The starting design is a nanobody (VHH) directed at an N-acetyltransferase domain-containing protein from Mycobacteriales. All structures and binding changes described here are computational predictions, not observations.

Target: MITILDGTDFRHRDFRELLRLAGDFDDDALDRVIATELPGMSVLGHRTDGTLTGAAAFEPDSGSLEYIAVASAAQGRGTGTALVRAVREQLPGRDVSARTDDDAVDFYRRLGFTVTAAPEDPRWPGRRRYHCVLPGTARL

Starting nanobody: DVQLQESGGGLVQAGGSLRLSCAASGSITSMHSVGWWRQAPGKEREFVARIRIMGNEALADSVKGRFTISIDSAENTLALQMNRLKPEDTAVYYCFAISKSAYWGQGTQVTVSS

Residues are numbered sequentially along each chain, not by an antibody scheme. The nanobody's CDR3 and framework residues Trp37, Phe47 and Trp104 lie against a target helix and the loop preceding it, spanning Asp24 to Glu37. His32 of CDR1 and Arg52 of CDR2 reach the target's Glu37 and Tyr67, while Thr29 and Ile53 rest on its Trp124.

The first trial combines Thr29Arg in CDR1 with Met54Asp in CDR2, and predicted binding is reduced. Thr29 had packed against the target's Trp124, and Met54 against its Asp101, Arg127 and Arg129. With both positions charged, the nanobody can no longer be placed reliably, and neither mutation can be blamed alone.

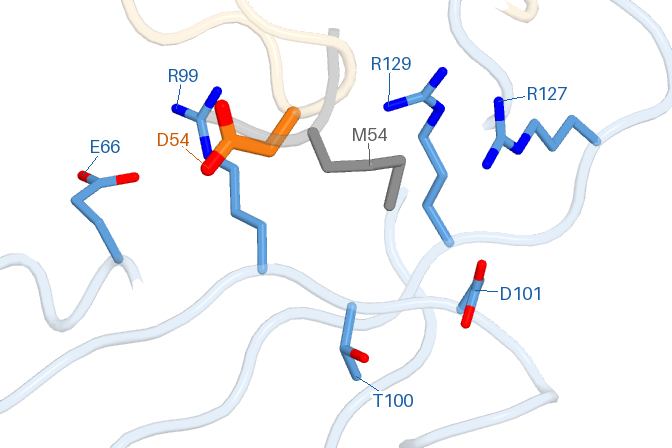
Met54Asp overlaid on the earlier pose near target Asp101, Arg127 and Arg129, with the old side chain gray, the new one orange and target residues blue. Here and below, any dashes link polar atoms that lie close in one sampled model; the text counts only contacts that most of the models share.

When it comes to Arg52Glu in CDR2, modelled binding gets far worse. The arginine forms salt bridges with the target's Glu37 and Glu66 and hydrogen-bonds to the Glu66 backbone. Glutamate probably turns attraction into repulsion, and no dependable complex emerges.

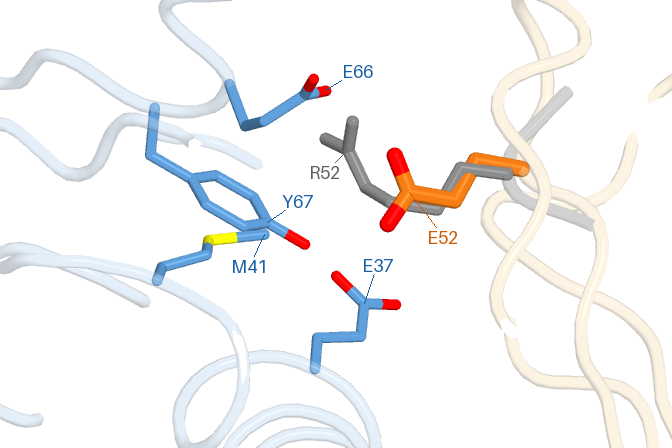
Arg52Glu overlaid on the earlier pose, with target Glu37, Glu66 and Tyr67.

For Ala102Val in CDR3, the predicted verdict is favorable. Both residues pack against Asp28 and Arg32 of the target helix, but branched valine plausibly covers their aliphatic portions better. Although the nanobody's Ser33 loses its hydrogen bond to target Glu37, this variant becomes the current lead.

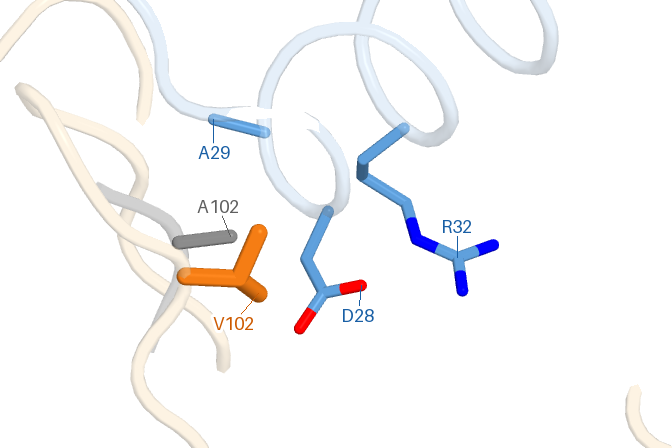
Ala102Val beside target Asp28, Ala29 and Arg32.

Following Val102Asp at the same position, predicted binding is reduced. Aspartate gains a salt bridge with target Arg32 but gives up the packing on Asp28, and the nanobody binds in a different orientation. An exposed ion pair may be poor compensation for nonpolar contact, especially near another carboxylate. Valine stays.

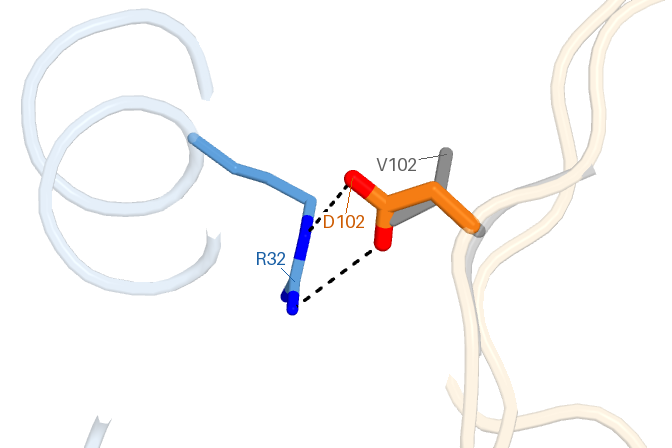
Val102Asp and target Arg32, with the old binder overlaid on the new pose.

With Ser99Asp in CDR3, computed binding stays about where it was. Serine grazes the target's Phe25 and Ala29, and aspartate only Phe25. The nanobody's Ser33 regains its bond to Glu37, while its Ile98 loses contact with Ala29. The mutation is not kept.

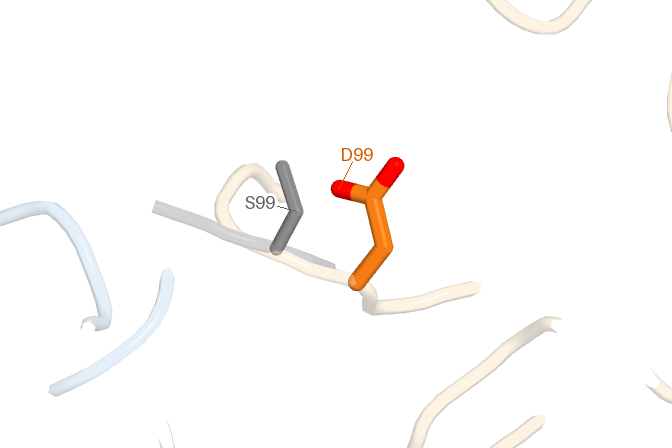
Ser99Asp, with no target residue close enough to draw.

For Phe96His, at the base of CDR3, the predicted verdict is strongly unfavorable. The variant finds no reliable placement, yet Phe96 has no consistent target contact in the current lead, so contacts do not explain the loss. Its hydrophobic ring may support the nanobody's own binding surface.

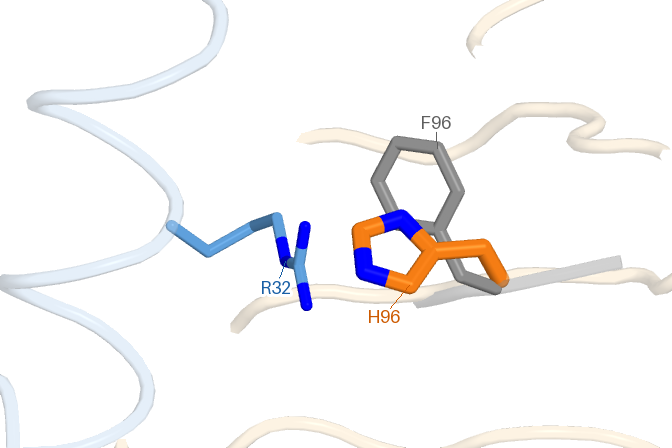
Phe96His near target Arg32.

Following Met54His in CDR2, predicted binding is essentially unaltered. Methionine packs against the target's Asp101 and Arg129, whereas histidine only brushes Arg99 and Arg129. The nanobody's Ser73 also lets go of target Pro122 and Arg123. These contacts seem to contribute little, and the current lead stands.

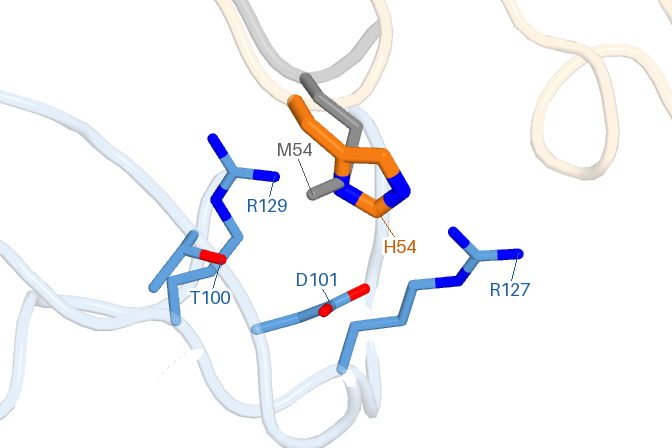
Met54His near target Thr100, Asp101, Arg127 and Arg129.

When it comes to neighboring Ile53Leu, modelled binding hardly moves. Either isomer packs against target Trp124, suggesting that the branch point matters little. The nanobody's Met54 picks up contact with target Thr100, but isoleucine is retained.

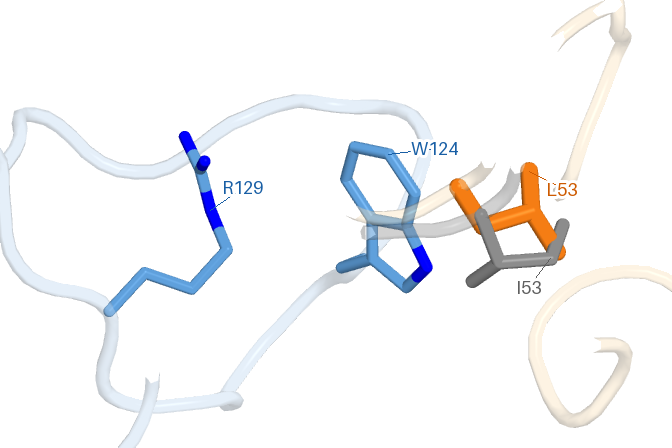
Ile53Leu beside target Trp124 and Arg129.

For His32Val in CDR1, the predicted verdict is strongly unfavorable. Histidine packs against the target's Phe25 and Tyr67 while hydrogen-bonding to Glu37 and Tyr67. Valine has neither a flat ring nor polar side-chain atoms, which probably explains why no convincing complex forms.

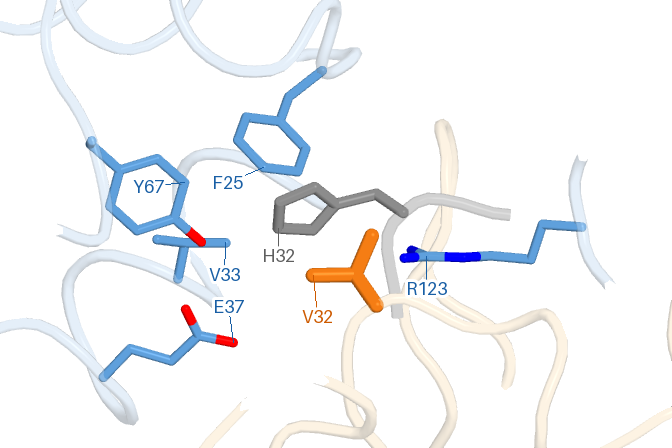
His32Val among target Phe25, Val33, Glu37 and Tyr67.

Following Ile51Leu in CDR2, computed binding is much the same. Isoleucine skims target Arg123, and leucine skims Trp124 as well. The nanobody's Met54 gains contact with Thr100, while its Glu57 loses a salt bridge to Arg123. The mutation is set aside.

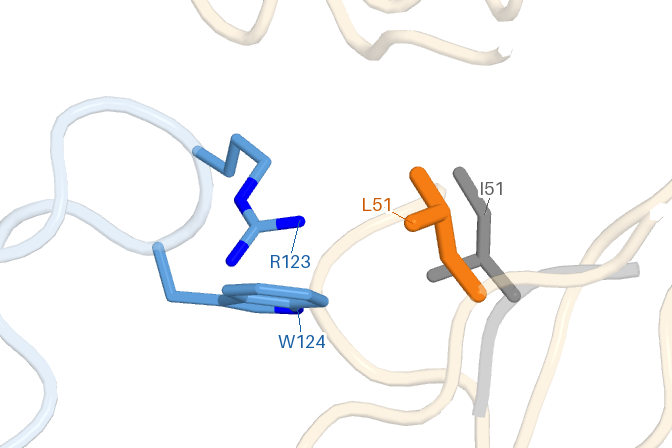
Ile51Leu near target Arg123 and Trp124.

With Met31Phe in CDR1, predicted binding gets better. Methionine has no lasting target contact and phenylalanine only grazes Arg123, but the whole nanobody shifts. Its His32 now packs on target Arg123, Arg52 adds a salt bridge to Glu59, and the backbone of Met54 hydrogen-bonds to Arg99. In exchange, Thr29 and Ile53 leave target Trp124, and Arg52 releases the Glu66 backbone. The benefit seems indirect, arising from the new seating, and this variant becomes the current lead.

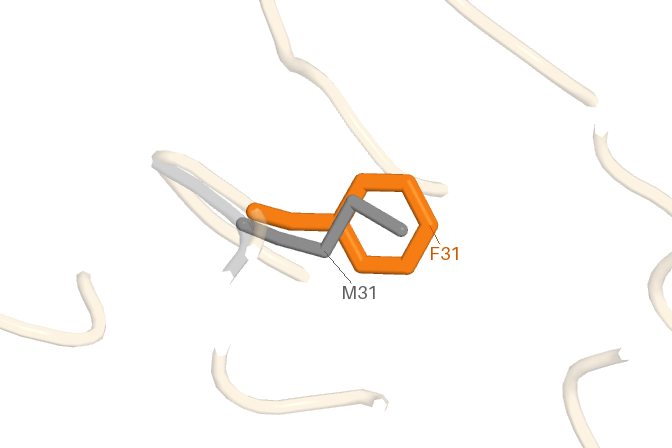
Met31Phe, with the old binder overlaid on the new pose and no target residue close enough to draw.

For Ser99Asp, now in the Phe31 background, the predicted verdict is unfavorable. Serine lightly touches target Phe25, Ala29 and Arg123, while aspartate touches Gly23 and Phe25. The nanobody shifts again, returning Thr29 to target Trp124 but losing the contacts of His32 with Arg123, Trp37 with Ala35, and Met54 with Arg99. A mutation tolerated earlier appears to undo part of the newer arrangement, so serine stays.

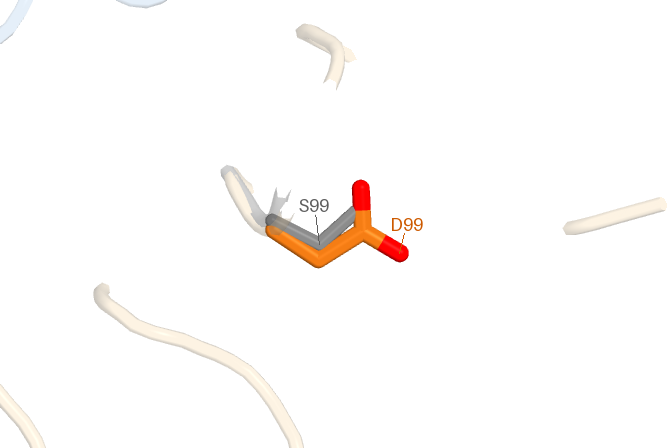
Ser99Asp, with the old binder overlaid on the new pose and no target residue close enough to draw.

Following Met54Phe and Asn56Gly, both in CDR2, predicted binding is enhanced. Phenylalanine keeps the backbone hydrogen bond to target Arg99 and the packing on Arg99 and Pro122, and extends to Asp121. Glycine forfeits the asparagine's hydrogen bond to target Glu59. Elsewhere, the nanobody's Ser30 settles on Pro122 and its Ser99 backbone bonds to Arg123. A broader ring and a more flexible turn could each help, but their effects cannot be separated. Both enter the current lead.

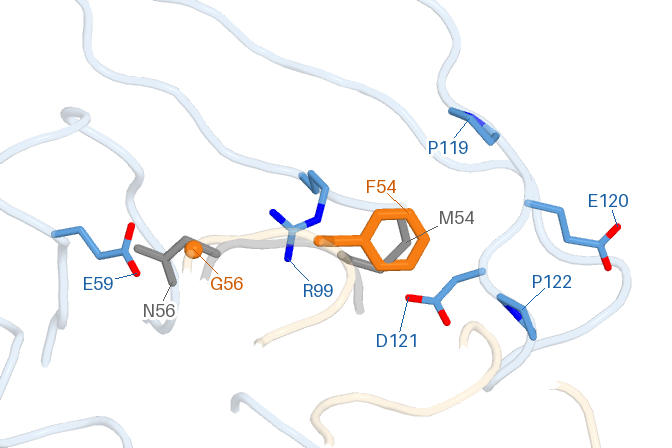
Met54Phe and Asn56Gly with target Glu59, Arg99, Asp121 and Pro122.

When it comes to Thr29Ser in CDR1 together with Ile98Leu in CDR3, modelled binding gets worse. Position 29 skims target Pro122 either way. Leucine keeps the isoleucine's packing on Phe25 and Arg32 and adds Ala29 and Val33, but the nanobody loses the contacts of Ser30 with Pro122 and Ser99 with Arg123. Closer packing on the helix may come at that loop's expense, though neither mutation is tested alone. Both are dropped.

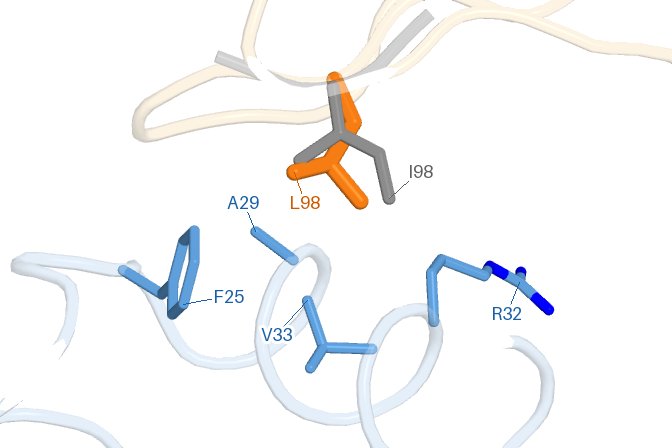
Ile98Leu among target Phe25, Ala29, Arg32 and Val33.

For Thr29Lys in CDR1, the predicted verdict is neutral. Lysine, like threonine, makes only glancing contact with target Pro122, so its charge probably remains in solvent. The current lead is unchanged.

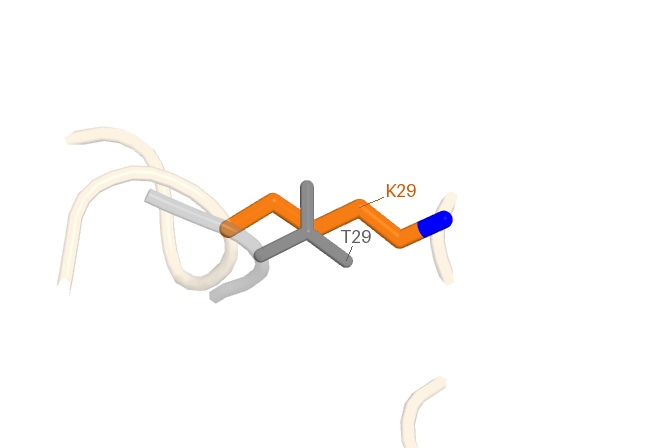
Thr29Lys, with no target residue close enough to draw.

Following Ser99Glu in CDR3, predicted binding is reduced. The backbone hydrogen bond to target Arg123 disappears, and glutamate merely brushes Phe25 and Arg123 without forming a salt bridge. Like aspartate, it seems ill-suited to the shifted interface, and serine remains.

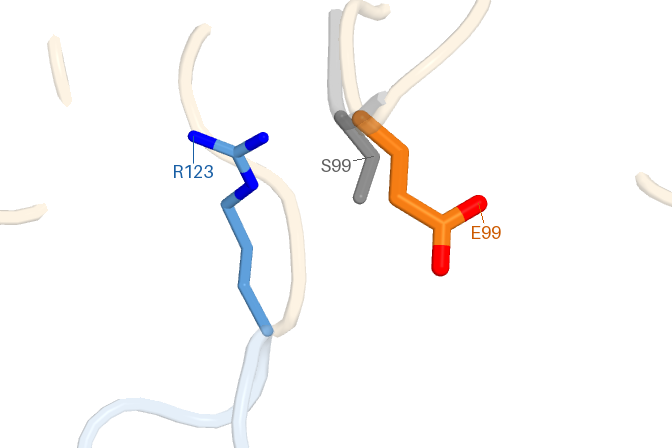
Ser99Glu beside target Arg123.

With Arg52Phe in CDR2, computed binding gets far worse. Arginine by now pairs with the target's Glu37, Glu59 and Glu66, and phenylalanine yields no trustworthy complex. Since an uncharged ring fares badly just as glutamate does, the site probably needs a positive partner and not simply the absence of repulsion.

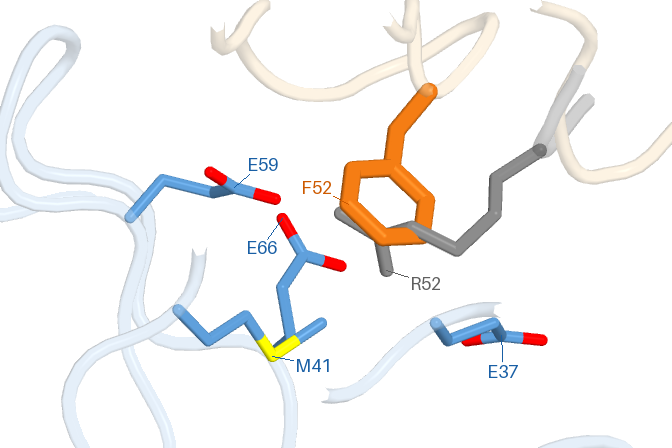
Arg52Phe among target Glu37, Met41, Glu59 and Glu66.

The best design overall carries Met31Phe, Met54Phe, Asn56Gly and Ala102Val. It is predicted to bind far better than the starting nanobody, with a confidently modelled interface.

Final nanobody: DVQLQESGGGLVQAGGSLRLSCAASGSITSFHSVGWWRQAPGKEREFVARIRIFGGEALADSVKGRFTISIDSAENTLALQMNRLKPEDTAVYYCFAISKSVYWGQGTQVTVSS

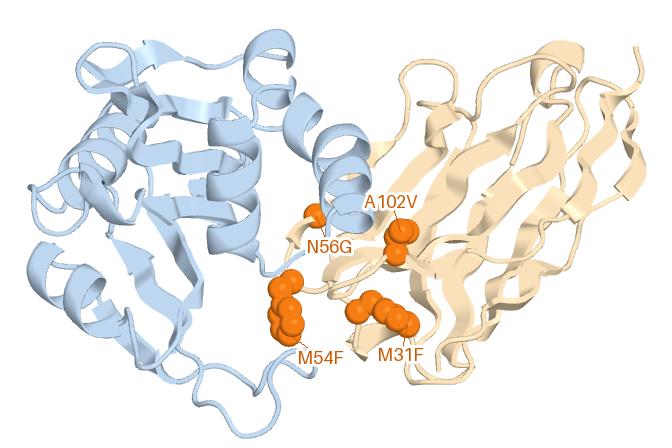
The final complex, with the target pale blue, the binder pale orange and side chains that differ from the start shown as orange spheres.

The predictions favor a binder with arginine at position 52, facing the target's Glu37, Glu59 and Glu66, and histidine at 32, combining ring packing with hydrogen bonds to target Glu37 and Tyr67. Along the helix they favor nonpolar cover from the binder's Val102, alongside Ile98 and the untested framework aromatics Trp37, Phe47 and Trp104. The binder's Lys100 backbone and Ser101, also untested, hydrogen-bond to target Asp26.

Phenylalanine is preferred at binder positions 31 and 96, apparently for indirect reasons, and Phe54 paired with Gly56 suits the surface around target Arg99 and Pro122. Positions 29, 51 and 53 tolerate the single substitutions tried but gain nothing from them. The predictions argue against removing the charge at 52, giving up the polar ring at 32, making 96 polar, or placing acidic side chains at 99 or 102 of the final design, even with a target arginine nearby.